# Probing a helical minibinder against serine acetyltransferase

The target is serine acetyltransferase from Solirubrobacterales, an enzyme that acetylates serine on the way to cysteine. The sequence may cover just one domain of it.

Target sequence: MSGTSALVALRADVRRYAPRELLTEPALWAIAVYRLGRFTLELPRPVRLALFPVYGALHLAVSLLTGISIPKSAEIGPGLRIFHFGGIIIHPASRMGANVTMGHGVTLGVREHRDGAPVIEDDVVLSAYAQVLGGVRVGRGAKVGAMTVVLDDVPAGATVAGIPARVVGRRDRTADPAEQF

The starting binder is a 63-residue minibinder.

Starting design: DDDDDELDEEFNDEWDEMNEQLLHDAMAILADPDHSLLDNLRRVIFLHFRYTIDFYVDFFRRR

A model of the two together, with the target as the first chain:
Amino acid sequence: MSGTSALVALRADVRRYAPRELLTEPALWAIAVYRLGRFTLELPRPVRLALFPVYGALHLAVSLLTGISIPKSAEIGPGLRIFHFGGIIIHPASRMGANVTMGHGVTLGVREHRDGAPVIEDDVVLSAYAQVLGGVRVGRGAKVGAMTVVLDDVPAGATVAGIPARVVGRRDRTADPAEQF
Amino acid sequence: DDDDDELDEEFNDEWDEMNEQLLHDAMAILADPDHSLLDNLRRVIFLHFRYTIDFYVDFFRRR
């Protein structure tokens, strides 16, 4: 996230959703609470400390209701789009760029013997149940196929699939991205 | 100020850690079939309150 404004990022997130989805999509509620958490970090310490319990309550509620846990320490660029809900776990040290799209069941986590948490670059698509583990970089515009386990870096623009992930193509010109979720 | 930034980072990291434990414990409470949903929700609200107070007391007592 390049700017200081969680509100600018949230507005970009909201623009990824149709107007009718704004009240009915659980993922947007989880994203909004995440951005509130980021917003609290921008505030003066006395205000921040007073708001942390409120944020905590909201984070707990949205995590339990949606199955989406996005901690405030994860740095996520604007325009996050999540399809569906449930089973989404993002490690606090994770970094994601702008306009990332993900399905349900996605894990961004750490693993033994590979320091760090995942770095997801701009415009990456993480299909349902993609598991990205360790300090790997998923390059700009890459697509991670459904149920794929990423244990090594993914080149920009590549499509990867399998366990462990392997490159299976480049730029999917014919696929409808919405149907992959 | 470098000292303030380090304290804020430590606070934020520990807060996230506490929240993950709280979420885990809250899920266990809500899965308890021996209590009503309303009773389990009250237990989770109390747990959040307890975790929050204990966190602030412990963090600032160590400083």

Nothing here was measured in a lab: the structures are modelled, and each effect is called from a structure prediction model's own score for the interface.

The modelled site has two characters. Target helices offer a greasy surface (Leu49, Phe52, Pro53, Gly56, Ala57, Leu60, Leu64) with a basic edge at Arg45 and Arg48. Beside them, loops present Ser69, Pro71, Lys72, Ser73 and Pro92. The binder's first helix runs across both regions, and its second helix covers Pro53 to Ala57. Each candidate below is compared with the best design so far.

1. Q: Binder Asp16 forms a salt bridge with target Lys72 and hydrogen bonds with Ser73, while binder Val44 only comes near target Leu60. What's the predicted binding outcome of D16Q plus V44H?

A: A large reduction, so the starting design stays. The modelled complex never settles into a trustworthy arrangement, so there are no new contacts to read. Losing a negative charge beside Lys72 and placing a polar ring near Leu60 could each cost something, but this pair can't separate them.

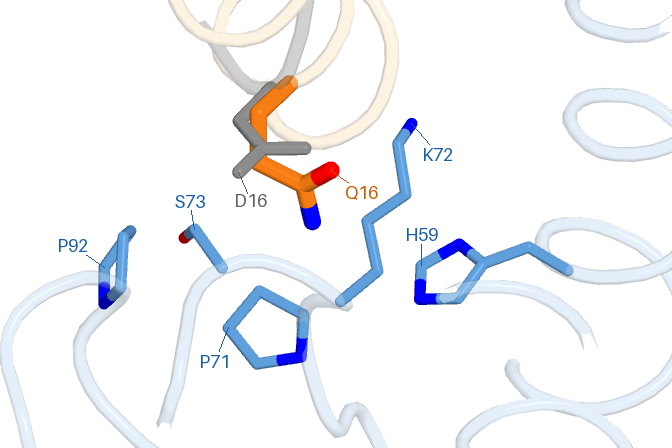
Close-up of D16Q, with the old side chain in gray, the new one in orange and target residues His59, Pro71, Lys72, Ser73 and Pro92 in blue. The close-ups each come from a single predicted structure, whose polar contacts are dashed; the discussion ignores those that don't recur across predictions.

2. Q: Binder Asn12 rests against target Phe52, and its backbone hydrogen-bonds to Lys72. Quick sanity check on N12A: predicted gain, loss, or wash?

A: Wash, so the swap isn't kept. Ala12 gives up the Phe52 contact but keeps the backbone hydrogen bond to Lys72. Elsewhere, binder Trp15 picks up Tyr55 and Glu20 loses its hydrogen bond to Ser69. The likely reason for so little change is that a backbone bond doesn't depend on the asparagine side chain.

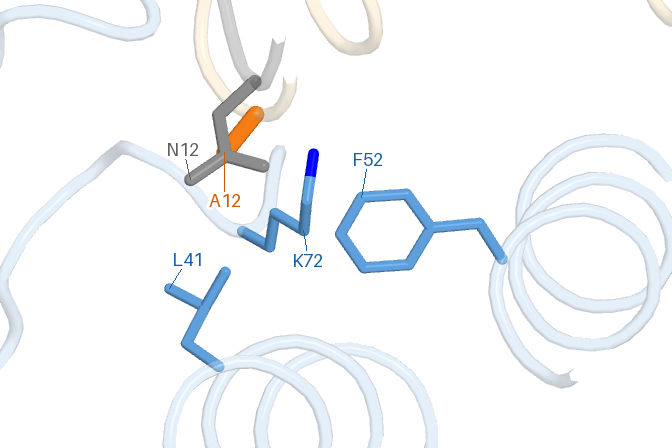
Close-up of N12A beside target residues Leu41, Phe52 and Lys72.

3. Q: Asp16 still holds Lys72 and Ser73, and binder Leu30 sits against target Leu64. Say we engineered D16Q and L30M into the binder. Gain, loss, or no real change in predicted binding?

A: No real change, and the starting design remains the reference. Gln16 drops the salt bridge and the Ser73 hydrogen bonds and leans on Pro92 instead, while Met30 keeps Leu64. Met30 probably holds its place because it is also nonpolar. D16Q also appeared in the first candidate, so it doesn't by itself account for that collapse, though the different partner swaps leave some doubt.

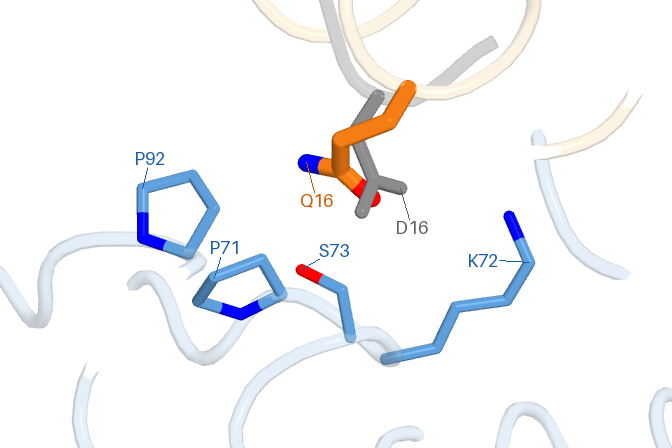
Close-up of D16Q beside target residues Pro71, Lys72, Ser73 and Pro92.

4. Q: Binder Trp15 lies against target Phe52 and Pro53. Before I put W15Y on the order sheet, tell me: is it predicted to hurt binding to the target?

A: No, it's actually predicted to help, and W15Y becomes the best design so far. Tyr15 stays on Phe52, reaches Tyr55, and adds a side-chain hydrogen bond to the backbone of Phe52. The likely advantage is that tyrosine keeps an aromatic face while bringing a hydroxyl that can bond there.

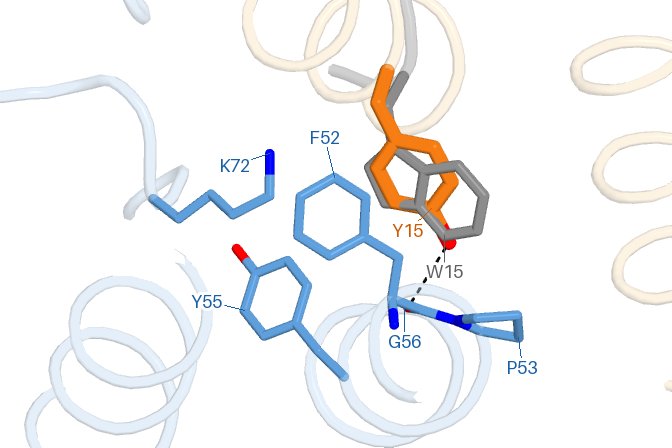
Close-up of W15Y beside target residues Phe52, Pro53, Tyr55, Gly56 and Lys72.

5. Q: Binder Asp13 only comes near target Ser73. Binder His48 hydrogen-bonds to the backbone of Pro53 and rests on Gly56 and Ala57. In a hypothetical where the best design so far acquires D13Y and H48F, which direction would predicted binding move?

A: Upward, most likely, and both swaps are carried forward. Tyr13 now covers Pro92, and Phe48 spreads over Pro53, Gly56, Ala57 and Leu60. Nonpolar aromatic surface plausibly suits this greasy patch better than histidine does, but the pair shares the credit.

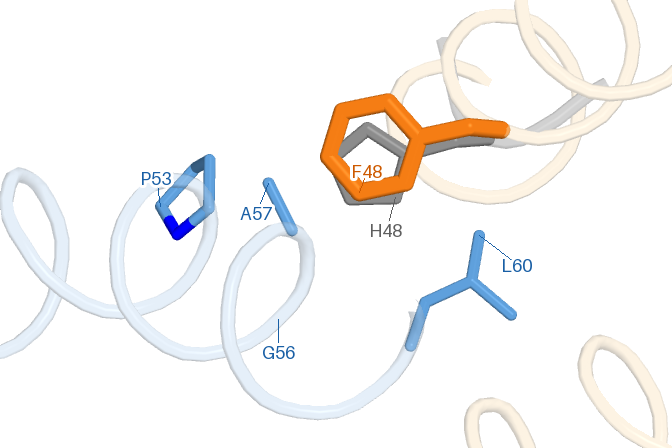
Close-up of H48F beside target residues Pro53, Gly56, Ala57 and Leu60.

6. Q: Binder Glu20 hydrogen-bonds to target Ser69, and binder Leu23 nestles among Leu60, Ser63 and Leu64. What's the predicted binding outcome of E20Q plus L23M?

A: No meaningful shift, so neither swap is kept. Gln20 retains Ser69 and adds a hydrogen bond to the backbone of Ile90 and contact with Pro92. Met23, however, only hovers near its former neighbors. The new polar contacts and the looser greasy ones may offset each other.

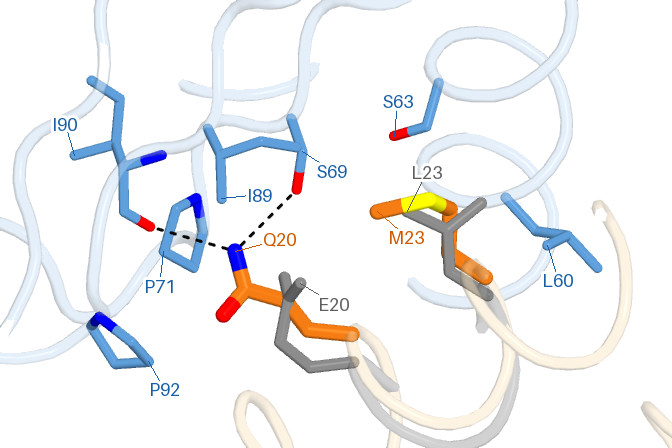
Close-up of E20Q and L23M beside target residues Leu60, Ser63, Ser69, Pro71, Ile89, Ile90 and Pro92.

7. Q: Tyr13 covers target Pro92, while Tyr15 rests on Phe52 and hydrogen-bonds to its backbone. Quick sanity check on Y13D plus Y15F: predicted gain, loss, or wash?

A: Loss, so both tyrosines stay. Asp13 falls back to merely being near Ser73. Phe15 touches Phe52, Tyr55 and Gly56, but without a hydroxyl it can't make the hydrogen bond. That missing bond may matter, though Pro92 contacts are lost too and the two swaps can't be told apart.

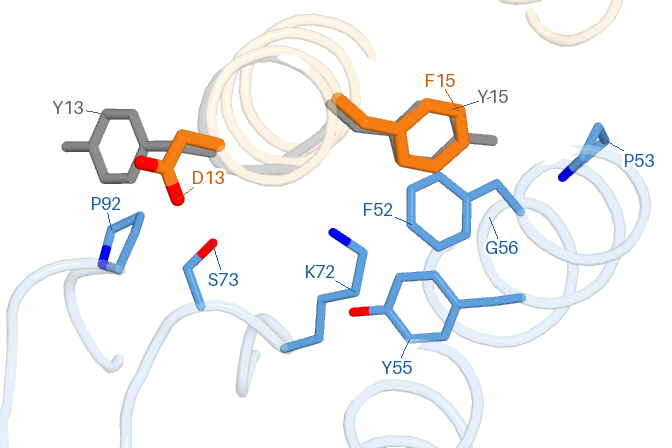
Close-up of Y15F and Y13D beside target residues Phe52, Pro53, Tyr55, Gly56, Lys72, Ser73 and Pro92.

8. Q: In the best design so far, binder Asp4 sits near target Arg45 without firm contact. Say we engineered D4R into the binder. Gain, loss, or no real change in predicted binding?

A: No real change, and Asp4 stays. Arg4 lies against Arg45, placing two positive charges close together. Like charges should repel, but the contact made by the longer side chain may compensate.

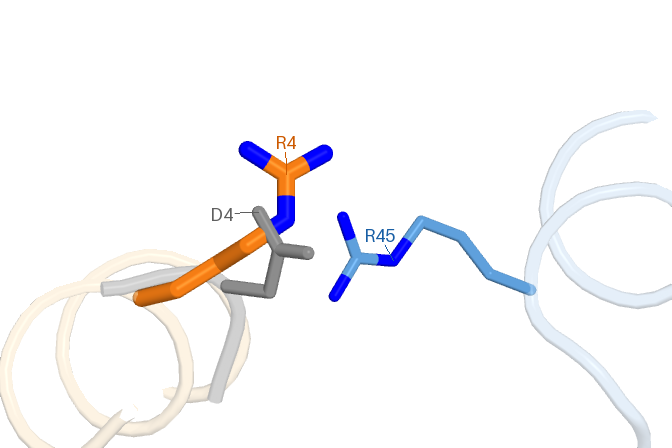
Close-up of D4R beside target residue Arg45.

9. Q: Phe48 covers target Pro53, Gly56, Ala57 and Leu60. Binder Tyr56 touches Pro53 and hydrogen-bonds to the backbone of Leu49. Before I put F48W and Y56L on the order sheet, tell me: are they predicted to hurt binding to the target?

A: Yes, predicted binding suffers, and the best design so far is unchanged. Trp48 keeps Pro53, Ala57 and Leu60 but loses Gly56, while Leu56 holds no steady contact. Leucine has no hydroxyl to replace tyrosine's hydrogen bond, a plausible part of the cost, although the bulkier Trp48 may contribute.

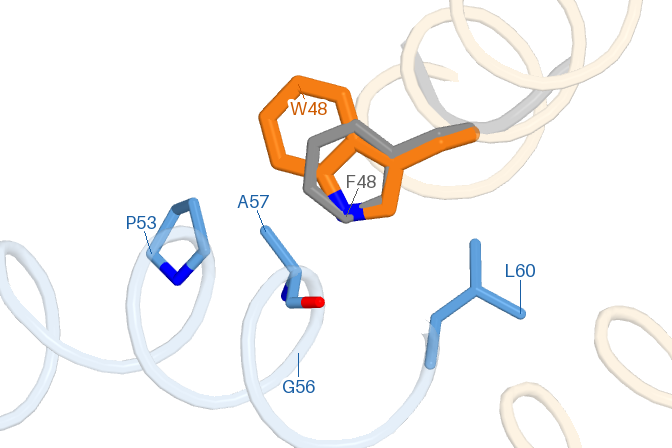
Close-up of F48W beside target residues Pro53, Gly56, Ala57 and Leu60.

10. Q: Tyr13 rests on target Pro92. In a hypothetical where the best design so far acquires Y13I, which direction would predicted binding move?

A: Probably nowhere; it stays flat, and Tyr13 is retained. Ile13 loses Pro92 and only comes near Ser73. Meanwhile, binder Asn12 trades its Phe52 contact for a hydrogen bond to Lys72. That rearrangement may cushion the loss, and the aromatic ring at 13 looks useful at most, not essential.

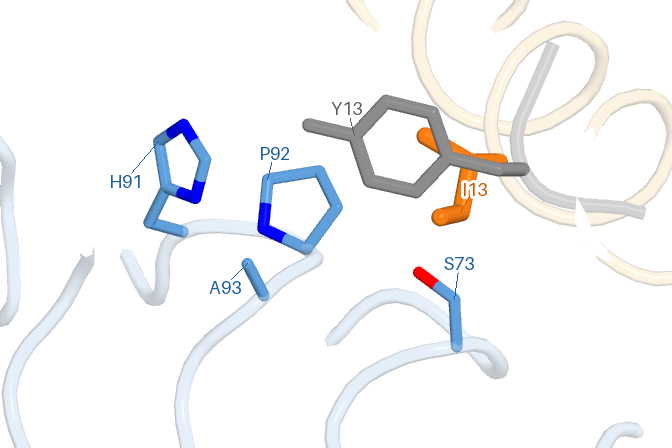
Close-up of Y13I beside target residues Ser73, His91, Pro92 and Ala93.

11. Q: Binder Phe11 lies on target Leu49 and Phe52, and Tyr15 touches Phe52 and bonds to its backbone. What's the predicted binding outcome of F11D plus Y15L?

A: A reduction, so neither swap is kept. Asp11 has no steady contact, and Leu15 keeps only its packing on Phe52. Binder Phe55 and Phe59 move onto Phe52 and Leu49, apparently without making up the difference. A charged side chain is a poor match for greasy Leu49 and Phe52, but the loss of Tyr15's hydroxyl is tangled up in the result.

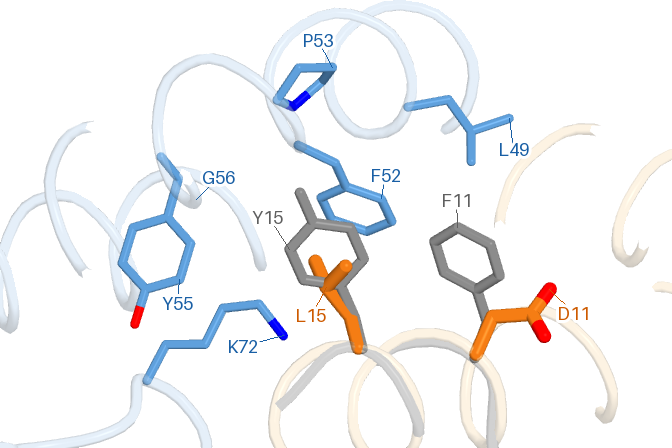
Close-up of Y15L and F11D beside target residues Leu49, Phe52, Pro53, Tyr55, Gly56 and Lys72.

12. Q: Asp16 now has a salt bridge with target Lys72, hydrogen bonds to Ser73 and to the backbone of Lys72 and Ser73, and contact with Pro71 and Pro92. Quick sanity check on D16N: predicted gain, loss, or wash?

A: Loss, and a large one, so Asp16 stays. Asn16 keeps just a hydrogen bond to Lys72. Asparagine is nearly the same size but neutral, so the missing charge is a reasonable suspect. Still, D16Q with L30M came out even in an earlier background, so charge can't be the whole story.

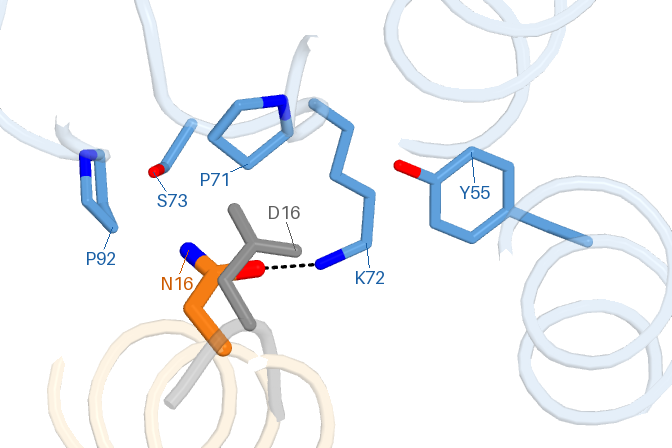
Close-up of D16N beside target residues Tyr55, Pro71, Lys72, Ser73 and Pro92.

13. Q: Binder Asn19 rests on target His59, and binder Ala26 on Leu64. Say we engineered N19S and A26M into the binder. Gain, loss, or no real change in predicted binding?

A: Loss, again a large one, and both original residues stay. Ser19 only skims His59 and Leu60, while Met26 shifts from Leu64 to Leu60. Methionine is much larger than alanine and may crowd this spot, but the contacts don't fully explain so steep a drop or say which swap drives it.

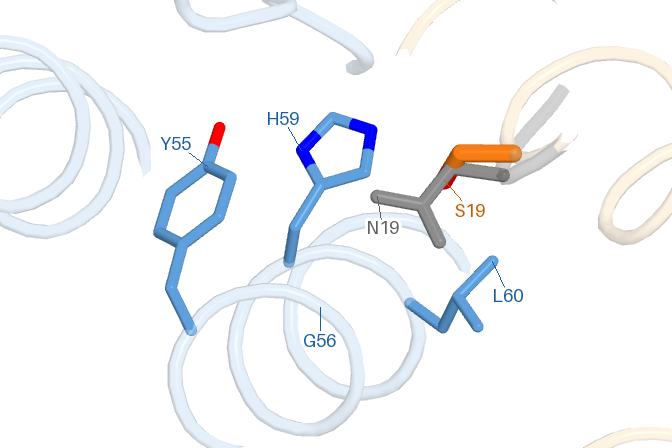
Close-up of N19S beside target residues Tyr55, Gly56, His59 and Leu60.

14. Q: Phe11 covers target Leu49 and Phe52. Asn12 touches Leu41 and Phe52, with a backbone hydrogen bond to Lys72. Before I put F11N and N12F on the order sheet, tell me: are they predicted to hurt binding to the target?

A: No, the pair is essentially neutral, and it isn't carried forward. Asn11 barely reaches Phe52, while Phe12 covers Leu41, Phe52, Lys72 and Ser73. Greasy contact lost at 11 is plausibly repaid at 12.

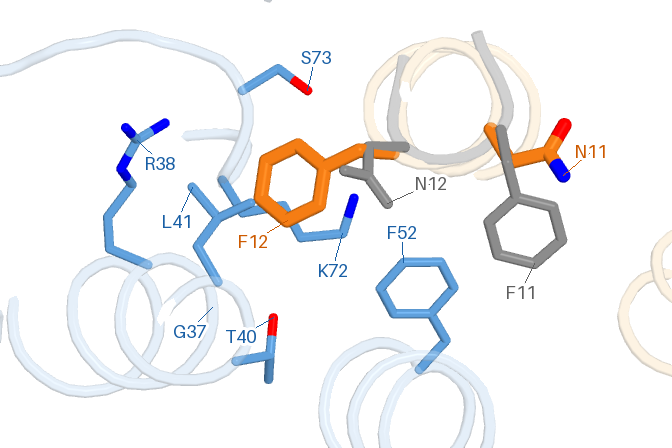
Close-up of N12F and F11N beside target residues Gly37, Arg38, Thr40, Leu41, Phe52, Lys72 and Ser73.

15. Q: Asn12 touches target Leu41 and Phe52 and keeps its backbone bond to Lys72, while binder Met27 only comes near Leu64. In a hypothetical where the best design so far acquires N12A and M27Q, which direction would predicted binding move?

A: Upward, most likely, and both swaps are adopted. Ala12 loses Leu41 but keeps Phe52 and the backbone bond, and Gln27 is still only near Leu64. These contacts don't explain the gain. N12A alone was neutral in the starting design, so the benefit may depend on M27Q or the changed background.

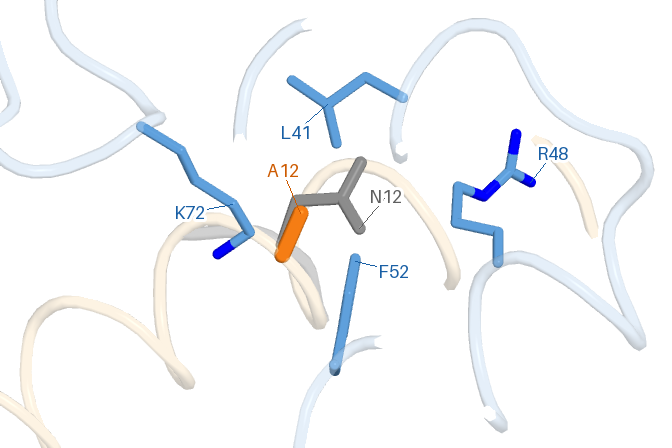
Close-up of N12A beside target residues Leu41, Arg48, Phe52 and Lys72.

That last candidate is the overall best, carrying N12A, D13Y, W15Y, M27Q and H48F. Its predicted gain over the start is large, and its modelled interface is confident.

Final design: DDDDDELDEEFAYEYDEMNEQLLHDAQAILADPDHSLLDNLRRVIFLFFRYTIDFYVDFFRRR

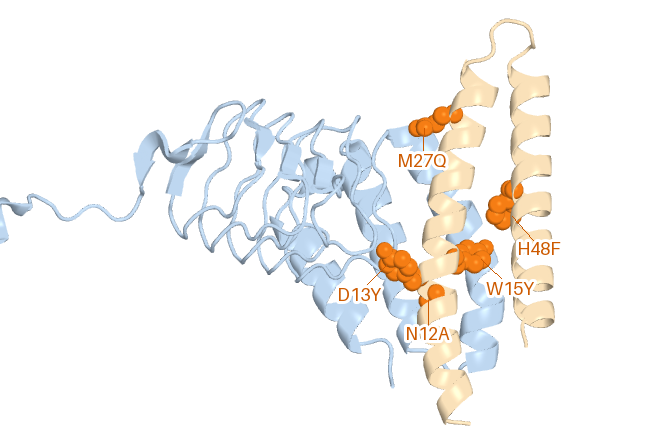
The whole final complex, with the target in pale blue, the binder in pale orange and the side chains that differ from the start as orange spheres.

So what does this target want from a binder? The predictions favor a tyrosine at 15, which pairs an aromatic ring with a hydrogen bond to the backbone of Phe52. Tryptophan ranks lower there, and phenylalanine and leucine appear only in losing pairs. At 16 they favor aspartate facing Lys72 and Ser73: asparagine is costly, while glutamine's record is mixed.

Over Gly56, Ala57 and Leu60, a phenylalanine at 48 looks suitable, and Tyr56 is worth keeping, though both lessons come from paired swaps. Leu22, Leu23 and Leu30 supply nonpolar contact along Leu60 and Leu64, and methionine at 23 or 30 brought no gain. Small Ala26 and Asn19 are best left alone, since changing them together was costly.

Other positions are more forgiving. Residue 12 can be small, because its backbone makes the bond to Lys72. Residue 13 tolerates isoleucine, and residue 4 tolerates even a reversed charge. Above all, avoid giving up the charge at 16 for asparagine, and be wary of putting a charge at 11, against Leu49 and Phe52.